The target is a Rop-like family nitrogen fixation protein from Rhizobium.

Target sequence: MPSLAQMTGSLHIHNFYIEKLKAKQEQLFESDPDLATLLDNVAAILSEHAVALAEDIADMEDDDT

Starting minibinder sequence: SNEPVVSKKEAKEILSLLSKAANPKLPTSAGQELIAKVIIIMIEDAKEFSEKLADETADDIRVFLAKFIDTKSPAAQKLFSFIKKLVVRAVKMN

Co-folded model of the target and the binder:
């Protein structure tokens, strides 16, 4: 079972890639629209996973009160 | 610096492994080339992380690939191992 520290590090990496892929998508929007579309889809996949991970982290932290 | 994080030969190996990891739902060969480009972008960006986050970094690439390949197949395991090797090298280049 992953630790709170491991989950927090994973969430940080998710958020970094979400922002980087969205920025790359905007850079490529006109020159390579098929790749830009895939980058947007990948960012959405990571965002969905990050929401679930953030909820798990919040649940673990909420057990302390 | 100016050195590519992923060589042309390594990019071809990613594509080769991706095509072997394909399942019936994987996009056409053009779609596979686009997926390979995303993998390479993510490996190149990994150099902004520390070595202690290398596993988490490789795992994010795996998270997105789970939508496109059968992650339990032997070919997918080879692809993930190669990606992880490249991520570990990329974080050391920083």
């Amino acid at each position: 079972m992953p630790s709170l520290a491991q989950m927090t590090g994973s969430l940080h990496i998710h958020n970094f890639y979400i922002e980087k892929l969205k920025a790359k998508q905007e850079q490529l929007f006109e020159s390579d629209p098929d790749l830009a579309t895939l980058l947007d889809n990948v960012a959405a996949i990571l965002s969905e996973h990050a929401v679930a991970l953030a909820e798990d982290i919040a649940d673990m932290e909420d057990d302390d009160t | 610096s100016n050195e590519p994080v992923v060589s042309k030969k390594e990019a071809k190996e990613i594509l080769s492994l991706l095509s072997k990891a394909a399942n019936p739902k994987l996009p056409t060969s053009a779609g596979q080339e686009l997926i390979a480009k995303v993998i390479i972008i993510m490996i190149e960006d990994a150099k902004e992380f520390s070595e202690k986050l290398a596993d988490e970094t490789a795992d994010d690439i795996r998270v997105f690939l789970a939508k496109f390949i059968d992650t339990k197949s032997p070919a997918a395991q080879k692809l993930f191992s190669f990606i992880k090797k490249l991520v570990v090298r990329a974080v050391k280049m920083n």

All structures and binding outcomes described here are computed predictions, not measurements.

## Round 1: M42Y and V63M

We examine binding for the M42Y, V63M variant, and the prediction is a large loss relative to the starting design. That design stays the parent, the best so far, on which the next edits are made. In binder helix 2, Tyr42 keeps the methionine's contacts with target Tyr17 and Leu21. In helix 3, Met63 still meets target His49 but trades Leu46 for His14. Either larger side chain may fit poorly, but their effects cannot be separated here.

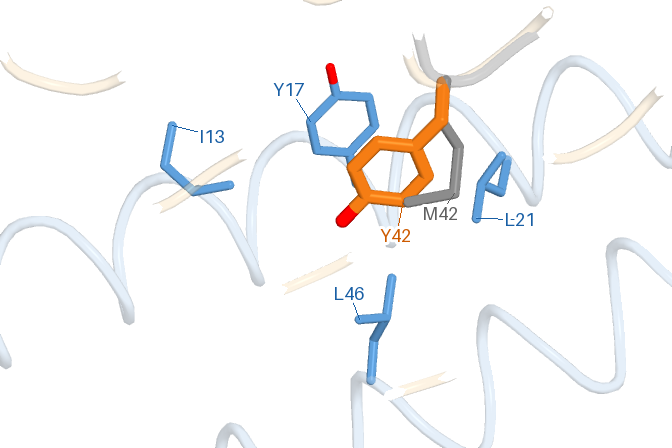
M42Y, with the old side chain in gray, the new one in orange, and target Ile13, Tyr17, Leu21 and Leu46 in blue. The close-ups each come from a single predicted structure, whose polar contacts are dashed; the text goes by what most predictions agree on, which may be fewer bonds.

## Round 2: M42W

So, M42W versus the parent: the variant is predicted to bind far more weakly, and it is dropped. Binder Met42 lies against target Tyr17 and Leu21, whereas the tryptophan variant cannot be placed reliably on the target. A rigid ring may not fit where flexible methionine does, though there are no new contacts to confirm this.

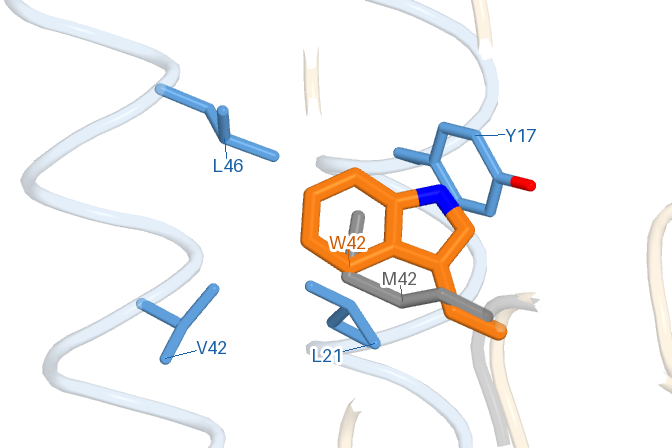
M42W laid onto the parent's pose, with target Tyr17, Leu21, Val42 and Leu46.

## Round 3: D60Y

Applied to the parent, D60Y strongly disfavors predicted binding. Asp60, in binder helix 3, sits against target Ile13, His14 and Tyr17 and hydrogen bonds to His14. Tyr60 also reaches target Leu46 but gives up the hydrogen bonding, while binder Met42 loses target Leu21 and binder Val63 loses Leu46. The ring probably crowds this site. Asp60 stays.

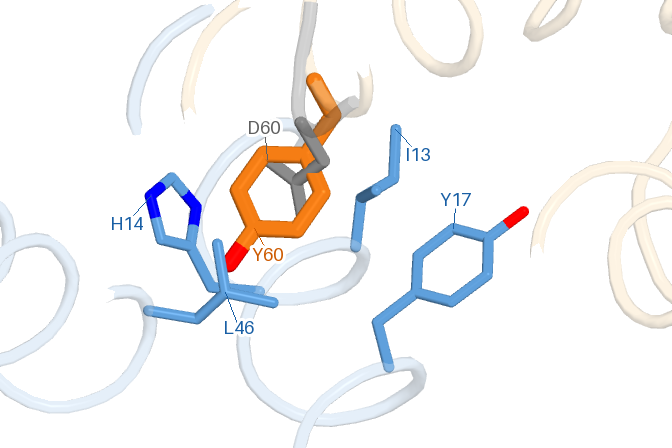
D60Y beside target Ile13, His14, Tyr17 and Leu46.

## Round 4: F49Y and K67E

If we introduce F49Y and K67E, we see much looser modelled binding, so the parent stands. Phe49, in a binder loop, rests on target Ile13, Phe16 and Tyr17, and binder Lys67 in helix 3 lies along target Ile45. The variant yields no trustworthy bound structure. An added hydroxyl or a reversed charge could each be costly, but neither is tested alone.

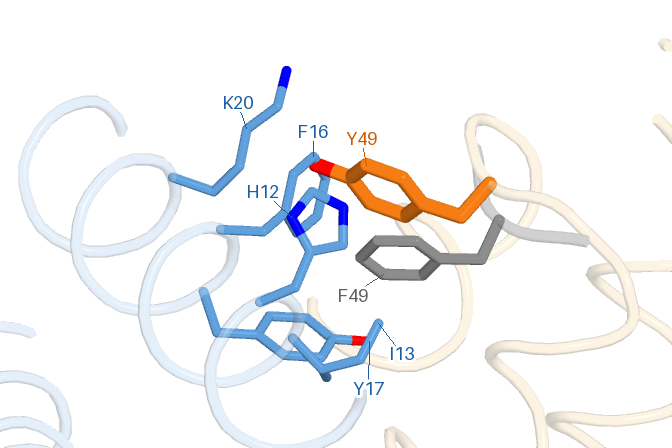
F49Y laid onto the parent's pose, with target His12, Ile13, Phe16, Tyr17 and Lys20.

## Round 5: L34H and I35V

The binder bearing L34H and I35V is predicted to stick to the target better than the parent, and it becomes the new parent. Both edits lie in binder helix 2. His34 meets target Asp34 and Leu35 as leucine did, and Val35, like isoleucine, only grazes target Leu38. Binder Phe68 now settles against Leu38, which suggests a small adjustment in packing.

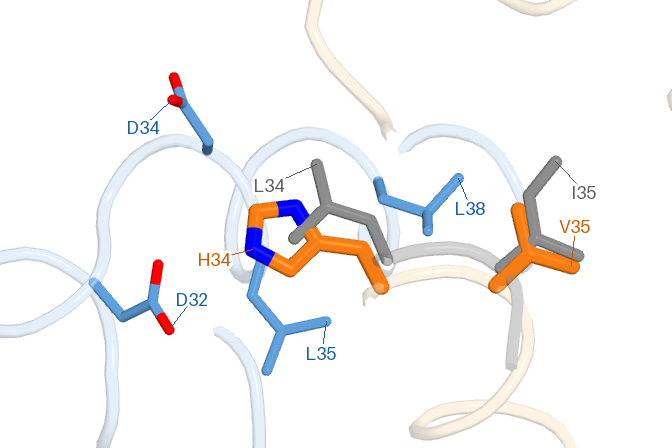
L34H and I35V near target Asp32, Asp34, Leu35 and Leu38.

## Round 6: H34L

With H34L, the binder appears in the model to bind just as tightly, and the parent keeps His34. Either side chain contacts target Asp34 and Leu35. This reversal separates the previous pair of edits: since restoring leucine makes little difference, I35V is the likely source of that gain.

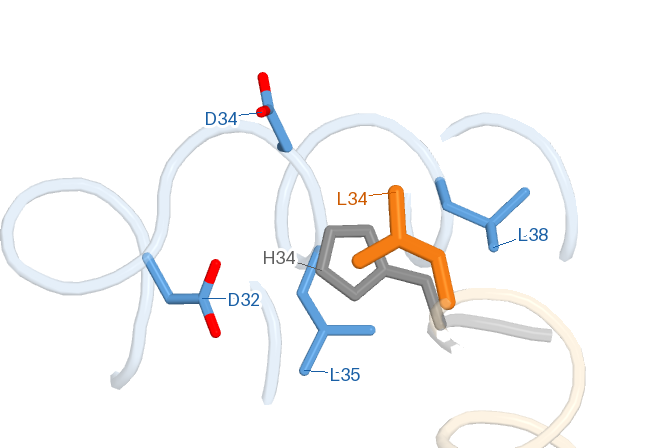
H34L near target Asp32, Asp34, Leu35 and Leu38.

## Round 7: F64V and F68V

For the F64V, F68V variant, the computed result is a loss of binding relative to the parent. In binder helix 3, Val64 keeps the contact with target Val42 and adds Leu46, but Val68 loses the hold that Phe68 has on target Leu38. The rings probably cover this hydrophobic stretch better than short valines can, and both phenylalanines are retained.

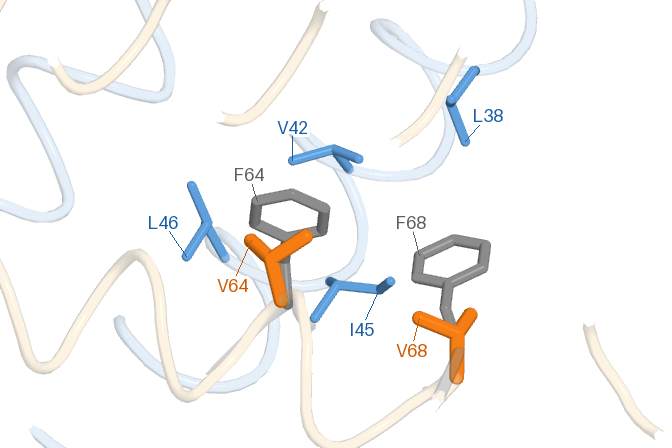
F64V and F68V facing target Leu38, Val42, Ile45 and Leu46.

## Round 8: F64L

Set F64L against the parent, and the variant is predicted to bind far more weakly. Binder Leu64 still touches target Val42, and binder Glu56 gains target Gly9. However, binder Met42, Asp60 and Val63 lose target Leu21, Tyr17 and Leu46, respectively. Phe64 stays, and its ring seems to support the surrounding interface in a way that hydrophobicity alone does not.

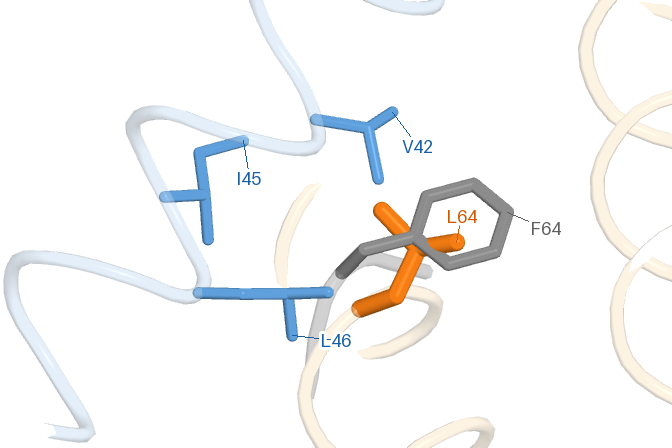
F64L facing target Val42, Ile45 and Leu46.

## Round 9: E56V

Applied to the parent, E56V is computed to disfavor binding heavily, and it is not kept. Glu56, in binder helix 3, lies against target Ser10, and valine keeps that contact and adds Ile13. The contacts do not explain the loss. Possibly a nonpolar, beta-branched residue is a poor choice near the start of this helix.

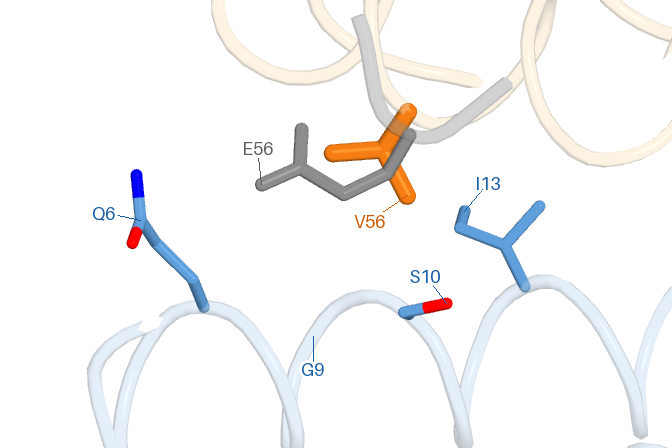
E56V beside target Gln6, Gly9, Ser10 and Ile13.

## Round 10: D60T

If we introduce D60T, we see tighter predicted binding, and the variant takes over as parent. Binder Thr60 keeps the aspartate's contacts with target Ile13, His14 and Tyr17, still hydrogen bonds to His14, and adds Leu46. Tyrosine also reaches Leu46, so that contact alone is not enough. Threonine's likely advantage is that it offers a hydroxyl and a methyl group to a partly hydrophobic site while staying small.

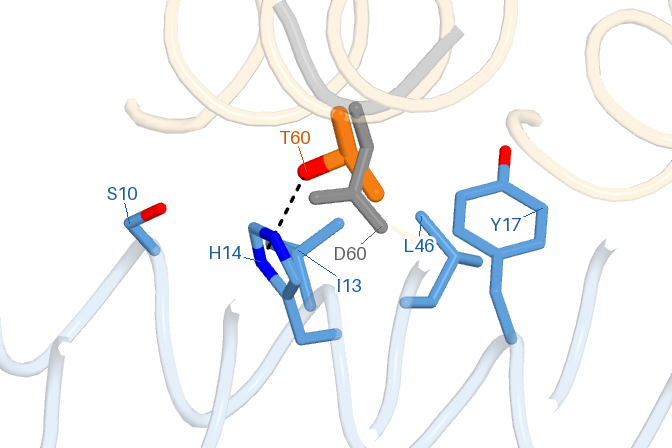
D60T among target Ser10, Ile13, His14, Tyr17 and Leu46.

## Round 11: H34L alongside Thr60

The binder bearing H34L is expected to stick to the target about as well as the parent, which now carries Thr60. Contacts with target Asp34 and Leu35 are again unchanged, so this binder position seems to accept a polar ring or an aliphatic chain. His34 remains.

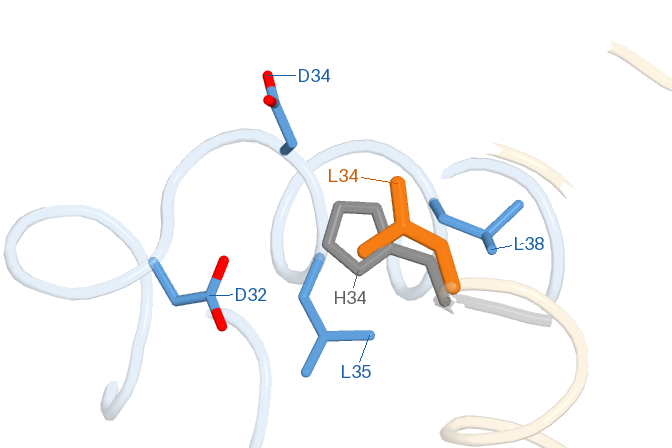
H34L with target Asp32, Asp34, Leu35 and Leu38.

## Round 12: F49V

With F49V, the modelled binder appears to bind more tightly, and the edit is carried forward. Binder Val49 keeps target Ile13 and Phe16 but lets go of Tyr17, and binder Met42 loses target Leu21. In exchange, target Lys20 gains a contact with binder Asp45 and a salt bridge with binder Glu48, while binder Leu53 reaches target Gly9. A smaller loop residue may let its neighbours approach the target more closely.

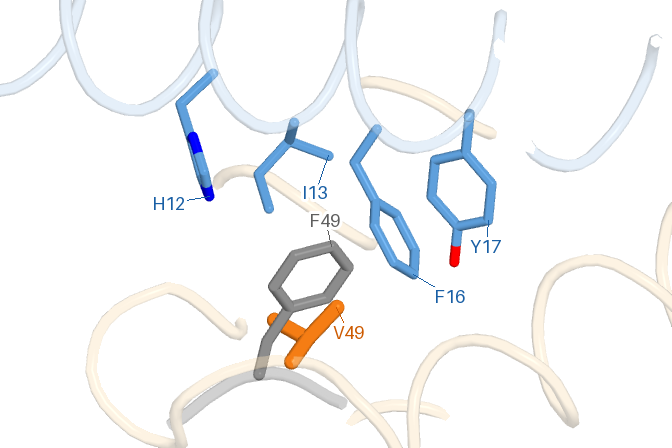
F49V beside target His12, Ile13, Phe16 and Tyr17.

## Round 13: E56Q

We examine binding for the E56Q variant, and the prediction is parity with the parent, which keeps Glu56. Glutamine lies against target Gly9 and Ser10 just as glutamate does. The negative charge therefore looks dispensable, and valine's earlier loss more likely reflects shape or polarity.

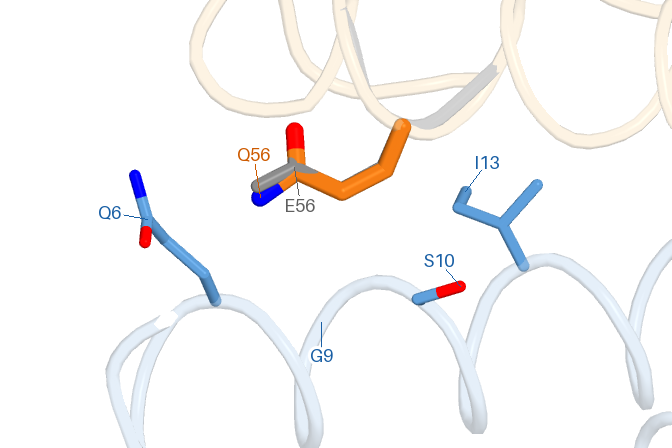
E56Q beside target Gln6, Gly9, Ser10 and Ile13.

## Round 14: I41A

So, I41A versus the parent: they are predicted to bind about the same, and Ile41 stays. In binder helix 2, Ala41 still touches target Lys24. Binder Asp45 gains a salt bridge to that lysine, and binder Thr60 shows a hydrogen bond to target His14 that comes and goes between models. Binder Lys37 loses target Leu35. These shifts may offset one another, or the isoleucine's bulk may simply matter little.

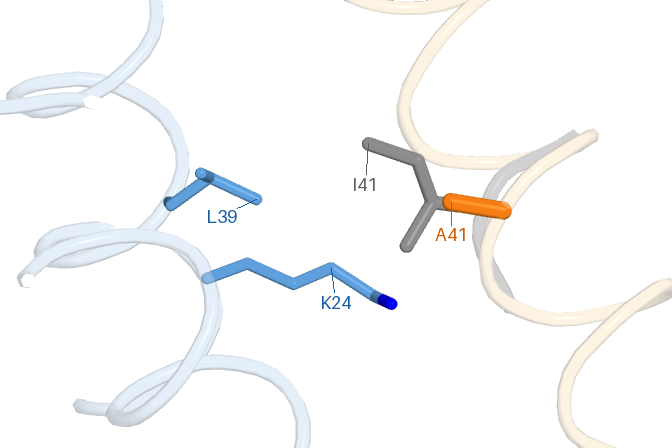
I41A near target Lys24 and Leu39.

## Round 15: A46L

Applied to the parent, A46L disfavors modelled binding and is set aside. Ala46, in binder helix 2, only brushes target Tyr17. Leucine makes similarly faint contact with target Phe16 and Tyr17, while binder Glu48 loses Phe16. The added bulk seems to disturb a neighbour without finding useful packing of its own.

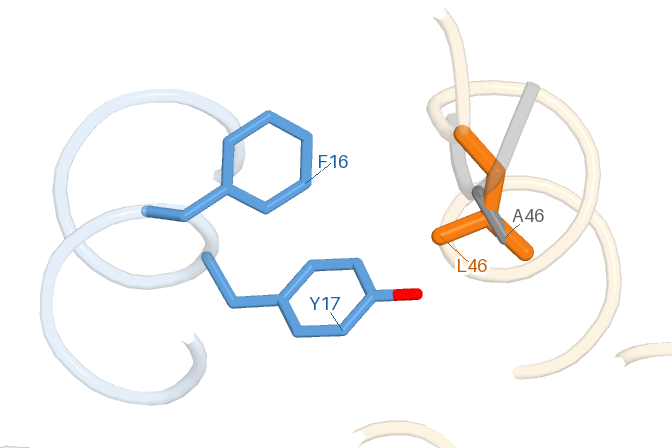
A46L near target Phe16 and Tyr17.

## Round 16: V49L and F82Y

If we introduce V49L and F82Y, predicted binding holds steady, and the parent is unchanged. Binder Leu49 keeps target Ile13 and Phe16 and regains Tyr17. Position 82, in binder helix 4, makes no lasting target contact with either ring. Leucine thus looks acceptable at 49, though the paired edit could mask an effect.

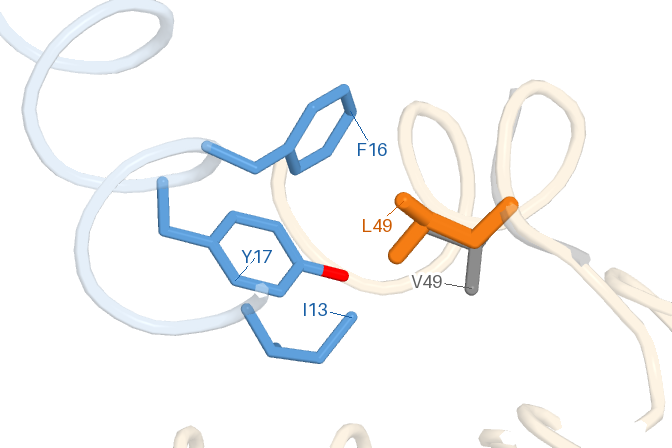
V49L beside target Ile13, Phe16 and Tyr17.

## Round 17: E56Y and T60R

The binder bearing E56Y and T60R is predicted to stick far worse than the parent, and neither edit is kept. Binder Tyr56 adds target Gln6 and Ile13. Binder Arg60 hydrogen bonds to target His14 but loses Tyr17 and Leu46. Despite some new contacts elsewhere, binder Val63 parts from target Leu46 and His49, and binder Val38 from target Val42. Crowding at position 60 would agree with D60Y, but this pair does not isolate it.

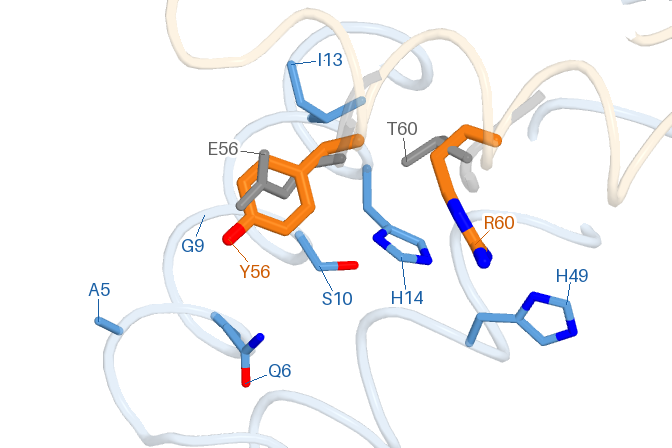
E56Y and T60R with target Gln6, Gly9, Ser10, Ile13, His14 and His49.

## Round 18: L53D and E56H

With L53D and E56H, the binder appears in the model to bind just as tightly, so the parent stands. In the binder loop, Asp53 keeps target Ile13 but loses Gly9. Binder His56 holds target Gly9 and Ser10 and adds Gln6 and Ile13, while binder Val49 slips off Ile13. The histidine's wider reach may compensate for what the loop gives up.

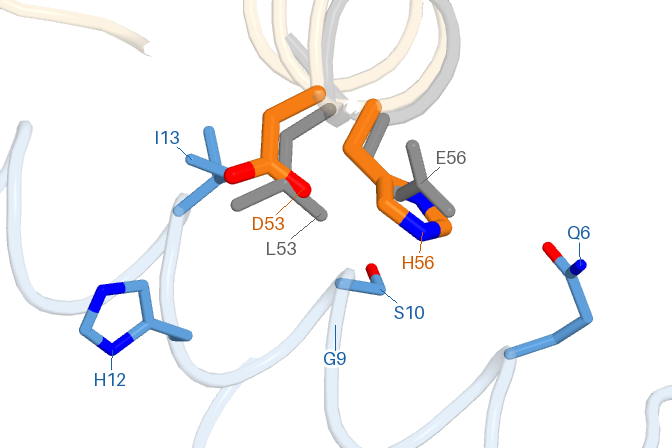
L53D and E56H with target Gln6, Gly9, Ser10, His12 and Ile13.

## The best design

The best design is the variant from round 12, which carries L34H, I35V, F49V and D60T. It is predicted to bind far better than the start, and its interface is modelled with confidence.

Final sequence: SNEPVVSKKEAKEILSLLSKAANPKLPTSAGQEHVAKVIIIMIEDAKEVSEKLADETADTIRVFLAKFIDTKSPAAQKLFSFIKKLVVRAVKMN

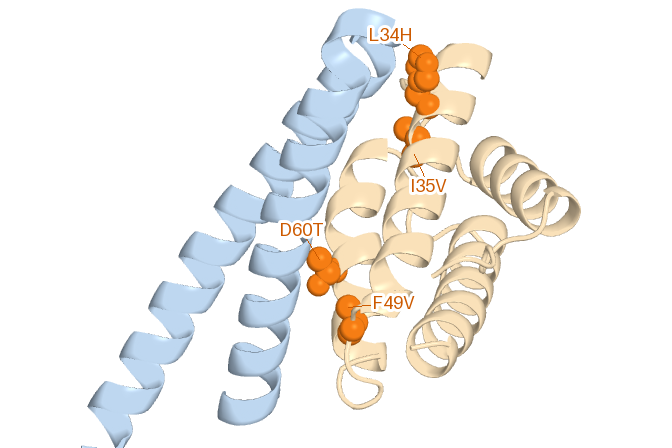
The whole final complex, with the target in pale blue, the binder in pale orange, and side chains that differ from the start as orange spheres.

## What this target wants

The predictions favor a binder that covers the target's hydrophobic helical surface with side chains of well-matched size. Binder Val38, Phe64 and Phe68 cover the patch around target Leu38 and Val42, binder Val63 meets target Leu46 and His49, and binder Met42 lies against target Tyr17. Phenylalanine is preferred at 64 and methionine at 42, and valine probably helps at 35.

Around target Ile13, His14, Phe16 and Tyr17, the predictions favor compact binder residues: threonine at 60, alanine at 46, and valine or perhaps leucine at 49, with Glu48 pairing with target Lys20. Binder position 56 suits a polar residue such as glutamate or glutamine, while 34 and 41 tolerate the alternatives tried.

The changes to avoid, by these predictions, are large rings at binder position 42, added bulk at 46 or 60, smaller aliphatic residues at 64, and valine at 56.